Target, the ferrous iron transporter FeoA-like domain-containing protein from Bacillota: MVELSKLKAGEKGKIVSVFLPEETAFRLRILGFSQGREITLLKRSFFSRTFLVATEDGRVGLRRKTAEKILLSAENGSVSGAE

Starting binder, an antibody Fv: VH: QVQLQQSGAELVKPGASVKLSCKASGYTFTSYEIYWVKQRPGQGLEWIGEIEPLVGLTNFNEKFKSKATLTVDKSSSTAYMQLSSLTSEDSAVYYCTRMSSKSYWGQGTLVTVSA VL: DIQMTQSPASLSVSVGETVTITCRASENNQKYVAWYQQKQGKSPQLLVYAASKLADGVPSRFSGSGSGTQYSLKINSLQSEDFGSYYCQHGSDDGVTFGGGTKLEIK

This is the structural model for those sequences.
Amino acid sequence: MVELSKLKAGEKGKIVSVFLPEETAFRLRILGFSQGREITLLKRSFFSRTFLVATEDGRVGLRRKTAEKILLSAENGSVSGAE
Amino acid sequence: QVQLQQSGAELVKPGASVKLSCKASGYTFTSYEIYWVKQRPGQGLEWIGEIEPLVGLTNFNEKFKSKATLTVDKSSSTAYMQLSSLTSEDSAVYYCTRMSSKSYWGQGTLVTVSA
Amino acid sequence: DIQMTQSPASLSVSVGETVTITCRASENNQKYVAWYQQKQGKSPQLLVYAASKLADGVPSRFSGSGSGTQYSLKINSLQSEDFGSYYCQHGSDDGVTFGGGTKLEIK
Repeated sequence: MVELSKLKAGEKGKIVSVFLPEETAFRLRILGFSQGREITLLKRSFFSRTFLVATEDGRVGLRRKTAEKILLSAENGSVSGAE
Repeated sequence: QVQLQQSGAELVKPGASVKLSCKASGYTFTSYEIYWVKQRPGQGLEWIGEIEPLVGLTNFNEKFKSKATLTVDKSSSTAYMQLSSLTSEDSAVYYCTRMSSKSYWGQGTLVTVSA
Repeated sequence: DIQMTQSPASLSVSVGETVTITCRASENNQKYVAWYQQKQGKSPQLLVYAASKLADGVPSRFSGSGSGTQYSLKINSLQSEDFGSYYCQHGSDDGVTFGGGTKLEIK
């Protein structure tokens, strides 16, 4: 598993879990961050404070603290685990 | 060529609001955040906040959360900062900048708050 | 909030000398440090980002280094056009903080 904040631009992953307060997790599910949904990191800001993510439902900007709490799974070799 | 053109100097009364603009050209506006920086005369730089222009997500210095509002107009490639409830402490030059591996800054907008 | 303590506040040096300016961050923030130059009456310009990467168009006599809480900007063989003010900048989840600045005066 990998934090969304650890993806490189263009990498994909499927949502495993969201470790945030339920109110925040609920809003993220509405935006396309449900377990099993695929997301793509489109870009990260110059200081890696903002993460632009594509979901099936659109594009969402996340702050780093939020992105660190969203865990993804890789299909065999599809998510970069290299640092 | 990349350019950030800022609006002209402002002379305003205490308690008023002012809206500053930063027009971007020479690049895809939605690809880079716009940062806003304050510099009081003879003093250093102070970060106000930033806006990601594609989705409008903002981050602020806590000192400025109730002072500044950041917006963009994607159709005109323009970022805006509104400063509210102005006091003499708000008299400064305000810069917009696009952060990347190369430095692009607006020319600055002087705001003078005078009774 | 992360504080950046920049030193020295000012330096008076001769052309050709090597100068080092330091910043201490109150918390560990590897690779999120940048350095800027501001000449009098001008907008700031980025010199170094990610602690050690030189910004496009910046002369190789400038270099950045550091990790953890200690960061430095080094200017080898100072040129007359290098005078002005220098600022470190830290970026984190909580925001951006500039150091207090270093005024570099040519002796």

The site centers on a target loop carrying Ser45, Phe46, Phe47 and Arg49. Neighboring strands contribute Lys43, Thr50, Leu52, Arg59 and Gly61 through Arg63, and a helix adds Arg64 and Lys65. Binder residues are marked HC (heavy chain) or LC (light chain) and numbered sequentially along each chain, while unmarked residues are the target's. All structures and binding outcomes here are computed, not measured in the lab. Each round modifies the working design, the best one so far.

Can HC S100G + LC Y32V be regarded as beneficial for engaging the target?

Prediction: No, it is about neutral, and the working design stays. HC position 100, in CDR-H3, only grazes Phe46 as serine or glycine. In CDR-L1, LC Val32 still rests on Phe47 but gives up the tyrosine's contact with Ser48 and hydrogen bond to Arg64. These may be dispensable, or offset by new packing such as LC Val96 against Phe47.

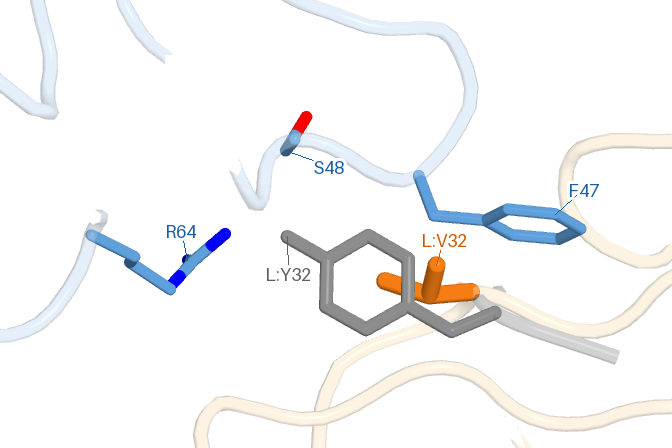
LC Y32V beside Phe47, Ser48 and Arg64, with the old side chain gray, the new one orange and target residues blue. In every panel, a dashed line is a polar contact in that particular model; the text goes by what most predictions agree on, which may be fewer bonds.

What is the expected binding outcome of HC S31W?

Prediction: Probably unchanged binding, so it is not kept. This CDR-H1 position hydrogen-bonds to Lys43 through the backbone, as serine or tryptophan. The ring adds packing against Lys43, apparently to little effect.

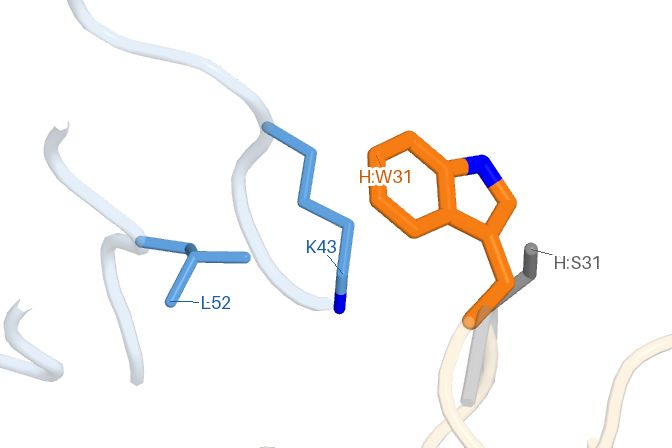
HC S31W with Lys43 and Leu52.

Is the HC V55D + HC T58W variant better, worse or the same as the working design?

Prediction: Worse, and the complex can no longer be modelled reliably. In CDR-H2, HC Val55 lay against Leu52 and Arg59, and HC Thr58 made a backbone hydrogen bond to Arg63. A charge beside Leu52 or the bulky tryptophan could be responsible.

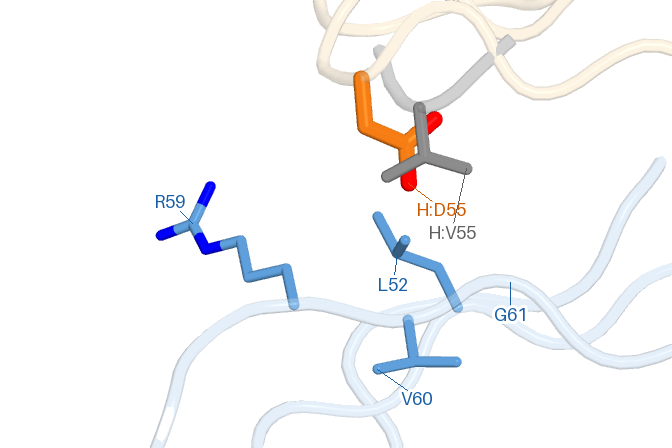
HC V55D with Leu52, Arg59, Val60 and Gly61.

How does LC D93S + LC D94E compare with the working design?

Prediction: It probably outperforms it, and becomes the new working design. In CDR-L3, LC Asp93 formed a salt bridge with Arg64 but also sat near the like-charged Glu68. Serine keeps contact with Arg64 and makes a backbone-to-backbone hydrogen bond with Phe47. LC Glu94 finds no steady partner here, whereas the aspartate paired with Lys65. Relief of repulsion may outweigh the lost salt bridges, though neither substitution is tested alone.

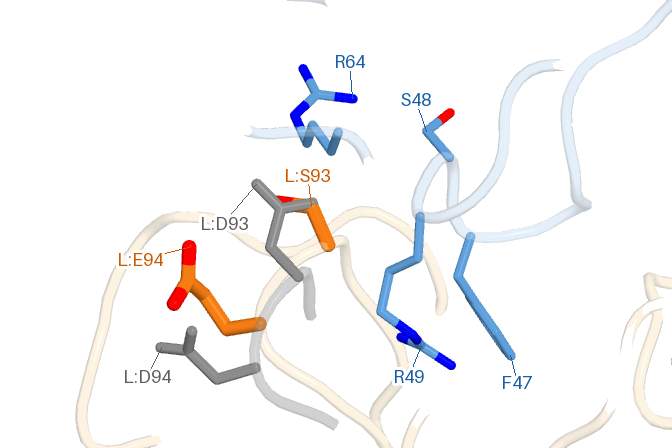
LC D93S + LC D94E with Phe47, Ser48, Arg49 and Arg64, the old binder overlaid on the new pose.

Is HC T58P expected to enhance or reduce affinity?

Prediction: Expected to reduce it, with no dependable pose, so it is dropped. HC Thr58 binds Arg63 through the backbone. Proline lacks an amide hydrogen and restricts backbone shape, either of which could upset this part of CDR-H2.

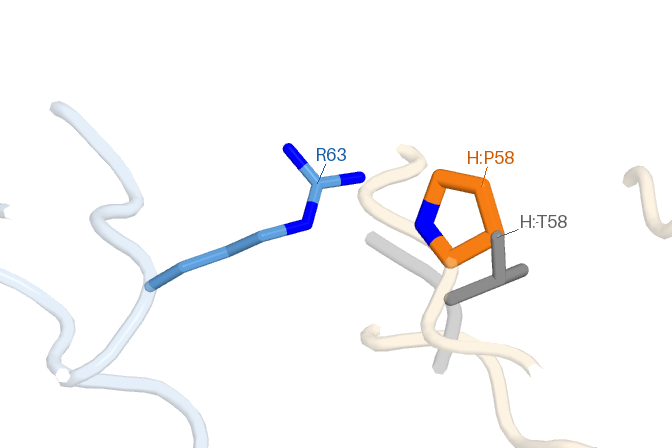
HC T58P with Arg63.

Does LC V96L benefit engagement of the target?

Prediction: Yes, it is beneficial and is carried forward. At the end of CDR-L3, LC Val96 touched Phe47, and the longer leucine reaches Arg49 too, plausibly filling spare room between them. Elsewhere, HC Glu33 gains a salt bridge with Lys43, HC Asn59 a hydrogen bond to Arg63, and LC Leu46 contact with Phe46.

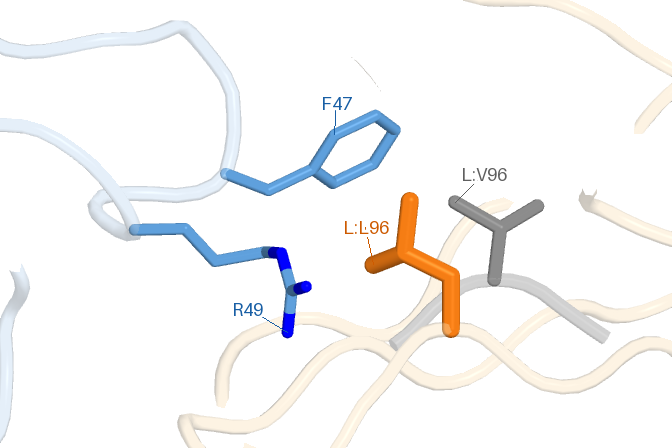
LC V96L with Phe47 and Arg49.

What binding outcome is expected from HC S100I?

Prediction: Probably diminished binding, so serine stays. Isoleucine presses against Phe46 and Phe47, where serine hardly reached Phe46. However, the HC Glu33 salt bridge to Lys43 and the HC Asn59 hydrogen bond to Arg63 disappear. The extra bulk seems to shift the binder at the expense of polar contacts.

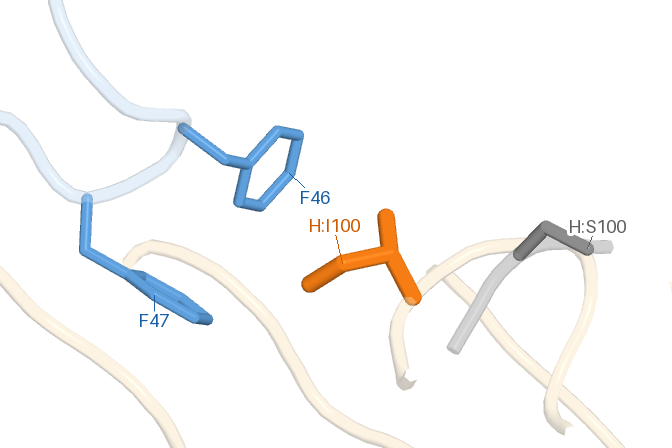
HC S100I with Phe46 and Phe47, the old binder overlaid on the new pose.

Is LC Y32K + LC S93F better, worse or the same for binding?

Prediction: Far worse, with no trustworthy pose. LC Tyr32 lay against Phe47 and Ser48, and LC Ser93 against Arg64 and Lys65. Lysine brings positive charge toward an already basic surface, and phenylalanine may crowd CDR-L3, but their effects cannot be separated.

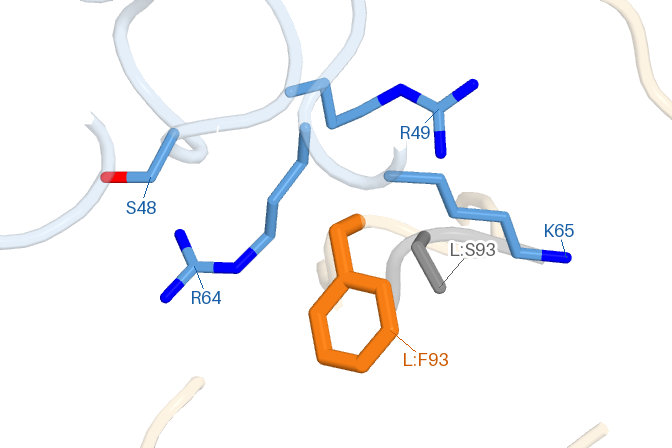
LC S93F with Ser48, Arg49, Arg64 and Lys65.

How does HC E50R + LC Y49S measure up against the working design?

Prediction: It probably underperforms by a wide margin, and its placement on the target is uncertain. HC Glu50 in CDR-H2 formed a salt bridge with Arg49, so arginine would put like charges together. Serine also removes the framework LC Tyr49 ring that covered Phe46. Either change could be costly.

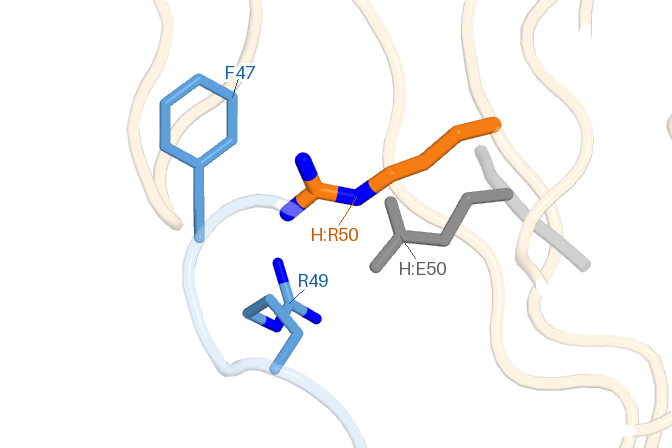
HC E50R with Phe47 and Arg49.

Would HC Y32W + LC S93I enhance or reduce affinity?

Prediction: Expected to reduce it sharply. HC position 32 in CDR-H1 only brushes Lys43 with either ring. LC Ile93 keeps contact with Arg64 but not Lys65, while HC Thr30 and HC Glu52 lose contacts with Lys43. A larger hydrophobic residue at LC position 93 has again accompanied a steep drop, which suggests a poor fit without isolating it.

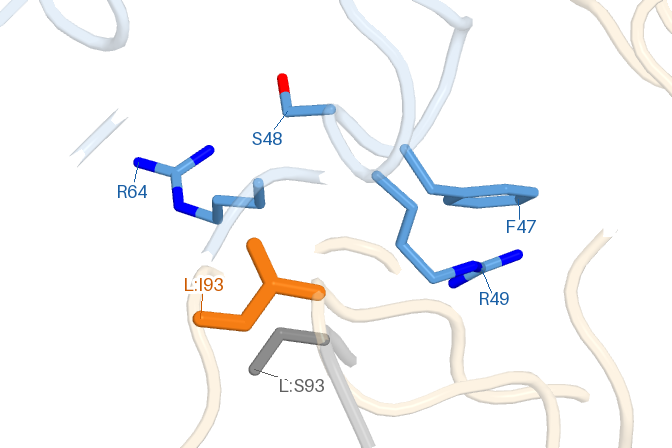
LC S93I with Phe47, Ser48, Arg49 and Arg64, the old binder overlaid on the new pose.

Can HC L54E be considered beneficial?

Prediction: Yes, and it joins the working design. HC Leu54 in CDR-H2 rested on Leu52. Glutamate preserves that contact, presumably through its methylene groups, and adds packing and a salt bridge with Arg59. This charge pairing likely explains the gain, despite the loss of HC Ser31's backbone hydrogen bond to Lys43.

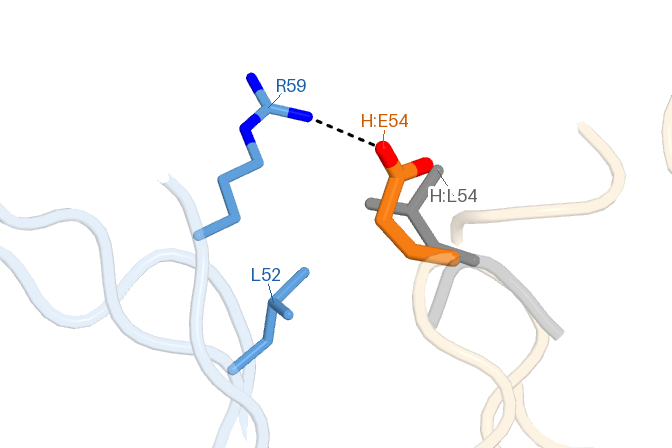
HC L54E with Leu52 and Arg59.

What is the likely effect of HC Y32H on binding?

Prediction: Probably unchanged binding, so tyrosine remains. Both rings merely skim Lys43, and the other contacts hold, as expected for a position at the rim of the interface.

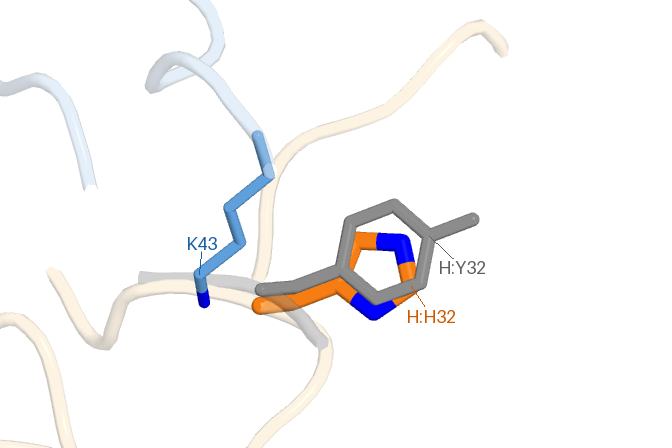
HC Y32H with Lys43.

Does HC E33Y bind better, worse or the same as the working design?

Prediction: Far worse. HC Glu33 in CDR-H1 formed a salt bridge with Lys43, touched Ser45 and hydrogen-bonded to Thr50. Tyrosine keeps the hydrogen bond and spreads over Lys43, Arg44, Ser45 and Thr50, but cannot pair charges. HC Tyr35 also shifts from Phe47 to Phe46, and HC Leu57 leaves Leu62. Broader contact apparently cannot repay the lost salt bridge and rearranged packing.

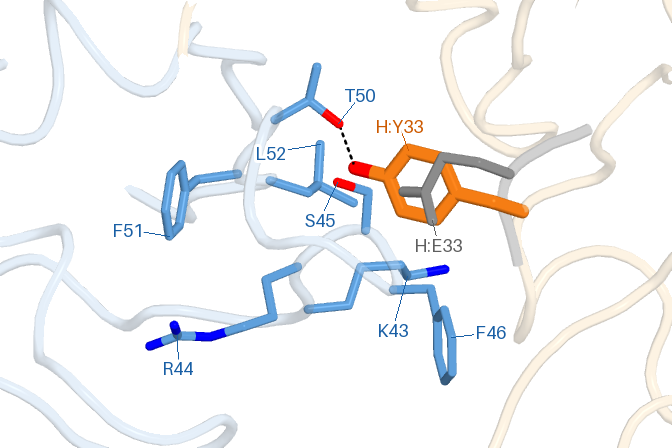
HC E33Y with target residues Lys43 through Phe46 and Thr50 through Leu52.

How does HC V55W fare against the working design?

Prediction: It probably underperforms, and by a lot. Tryptophan retains the valine's contacts with Leu52 and Arg59 and extends to Gly61, yet both HC Glu33 and HC Glu52 lose their salt bridges to Lys43. The large ring may wedge the heavy chain out of position.

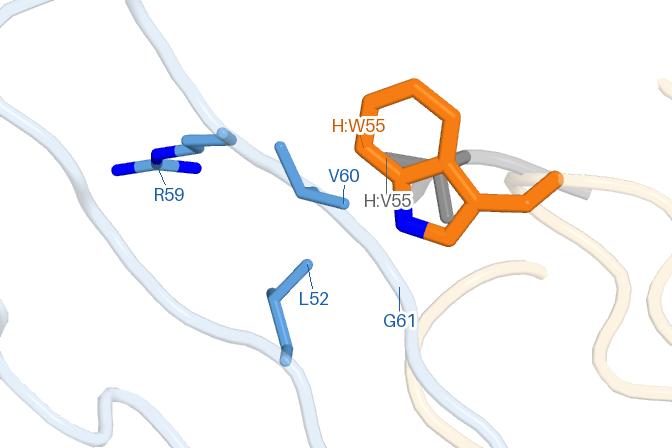
HC V55W with Leu52, Arg59, Val60 and Gly61.

Is HC E52S + LC S92N expected to raise or lower affinity?

Prediction: Expected to lower it. HC Glu52 in CDR-H2 lay along Lys43 and formed a salt bridge with it, whereas serine only just reaches Thr50. LC Asn92 in CDR-L3 keeps the backbone hydrogen bond to Arg49. The missing acid is therefore the likelier cause, though it is not tested alone.

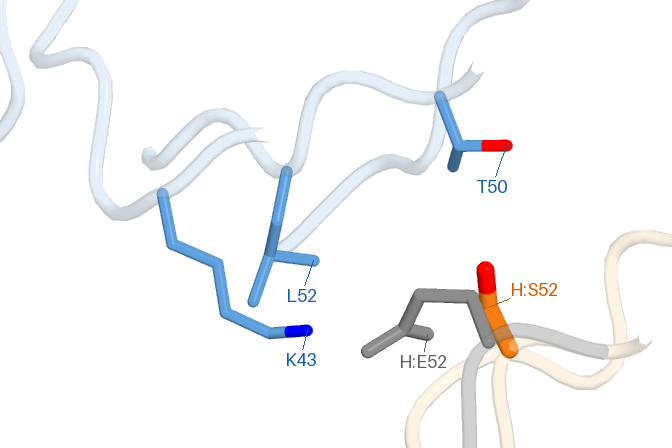
HC E52S with Lys43, Thr50 and Leu52.

Is HC S101R + LC G95S beneficial for engaging the target?

Prediction: Yes, and both substitutions are carried forward. Before and after, HC position 101 in CDR-H3 scarcely meets Phe46, and LC position 95 in CDR-L3 scarcely meets Arg49. Nearby, LC Ser93 gains a backbone hydrogen bond to Arg49. Replacing glycine might steady that loop, but the contacts do not clearly explain the gain or assign it to either substitution.

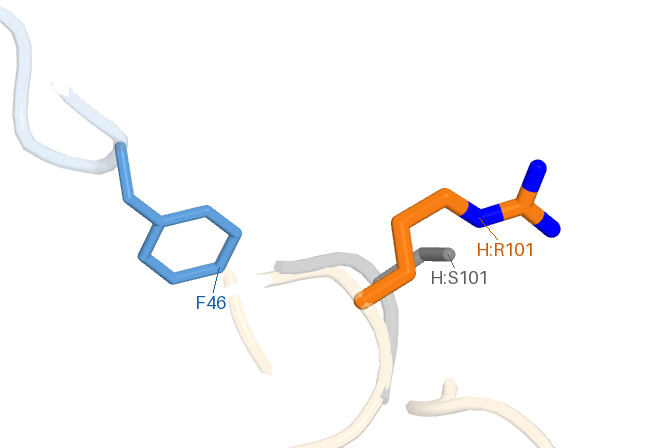
HC S101R with Phe46.

What should be expected of HC R101W?

Prediction: Probably diminished binding, so arginine stays. Tryptophan settles against Phe46, which arginine only grazed, but HC Met99 and LC Leu46 lose their hold on that ring, and HC Asn59 loses its hydrogen bond to Arg63. The new packing appears to displace existing contacts.

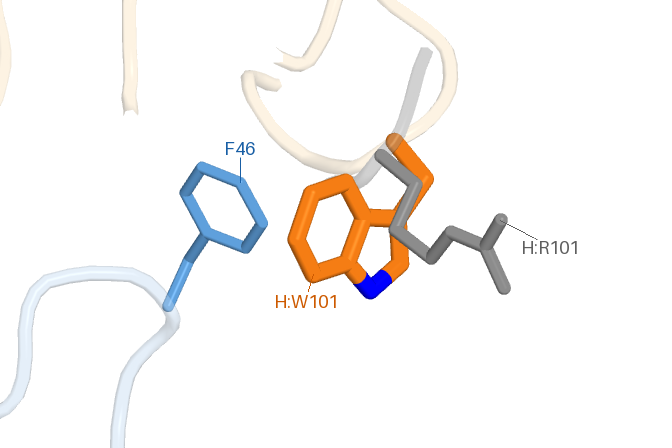
HC R101W with Phe46.

Is LC Y32F better, worse or the same as the working design?

Prediction: About the same, so it is not adopted. LC Tyr32 now makes only glancing contact with Arg64, while phenylalanine leans on Phe46 and Phe47. LC Lys31 also comes near the like-charged Arg64, which may cancel any benefit. As in the first round, the tyrosine hydroxyl seems dispensable.

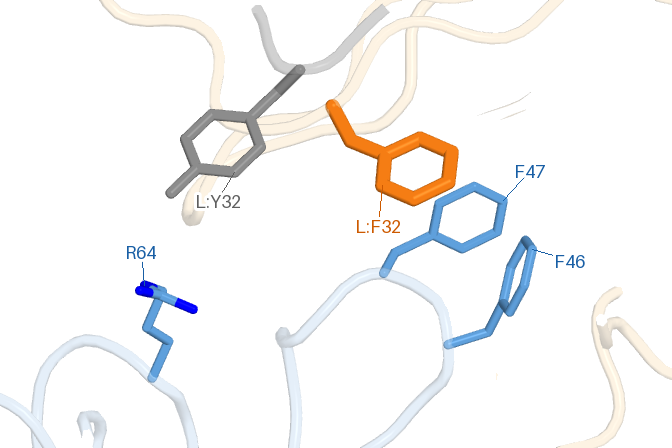
LC Y32F with Phe46, Phe47 and Arg64.

The best design carries HC L54E + HC S101R + LC D93S + LC D94E + LC G95S + LC V96L. It is predicted to bind far better than the starting antibody, with a confidently modelled interface.

Its sequence: VH: QVQLQQSGAELVKPGASVKLSCKASGYTFTSYEIYWVKQRPGQGLEWIGEIEPEVGLTNFNEKFKSKATLTVDKSSSTAYMQLSSLTSEDSAVYYCTRMSRKSYWGQGTLVTVSA VL: DIQMTQSPASLSVSVGETVTITCRASENNQKYVAWYQQKQGKSPQLLVYAASKLADGVPSRFSGSGSGTQYSLKINSLQSEDFGSYYCQHGSSESLTFGGGTKLEIK

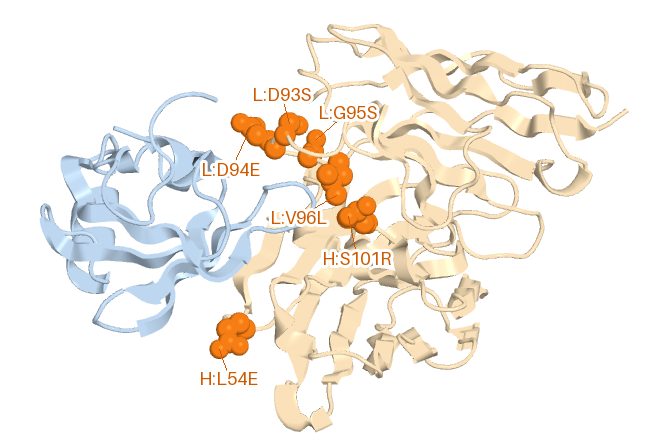
The final complex, with the target pale blue, the binder pale orange and side chains that differ from the start as orange spheres.

The predictions favor a binder that meets this target's basic residues with well-placed acids: HC Glu33 and HC Glu52 at Lys43, HC Glu50 at Arg49, and HC Glu54 at Arg59. In the final model, LC Glu94 also pairs with Lys65. Near Arg64 and Glu68, they lean toward a small, neutral residue such as serine at LC position 93.

The target's aromatic pair is best served by hydrophobic side chains that fit the available room. HC Met99, LC Leu46 and LC Tyr49 cover Phe46, while HC Tyr35, HC Met99, LC Gln89 and LC Leu96 surround Phe47. Along the strands, compact HC Val55 suits Leu52, HC Leu57 lies over Gly61 through Arg63, and the HC Thr58 backbone and HC Asn59 hydrogen-bond to Arg63.

The predictions disfavor removing the acids around Lys43, placing proline at HC position 58 and, less certainly, adding positive charge opposite Arg49. They also disfavor large hydrophobic residues at HC positions 33, 55, 100 and 101, where extra local contact comes with losses elsewhere in the interface.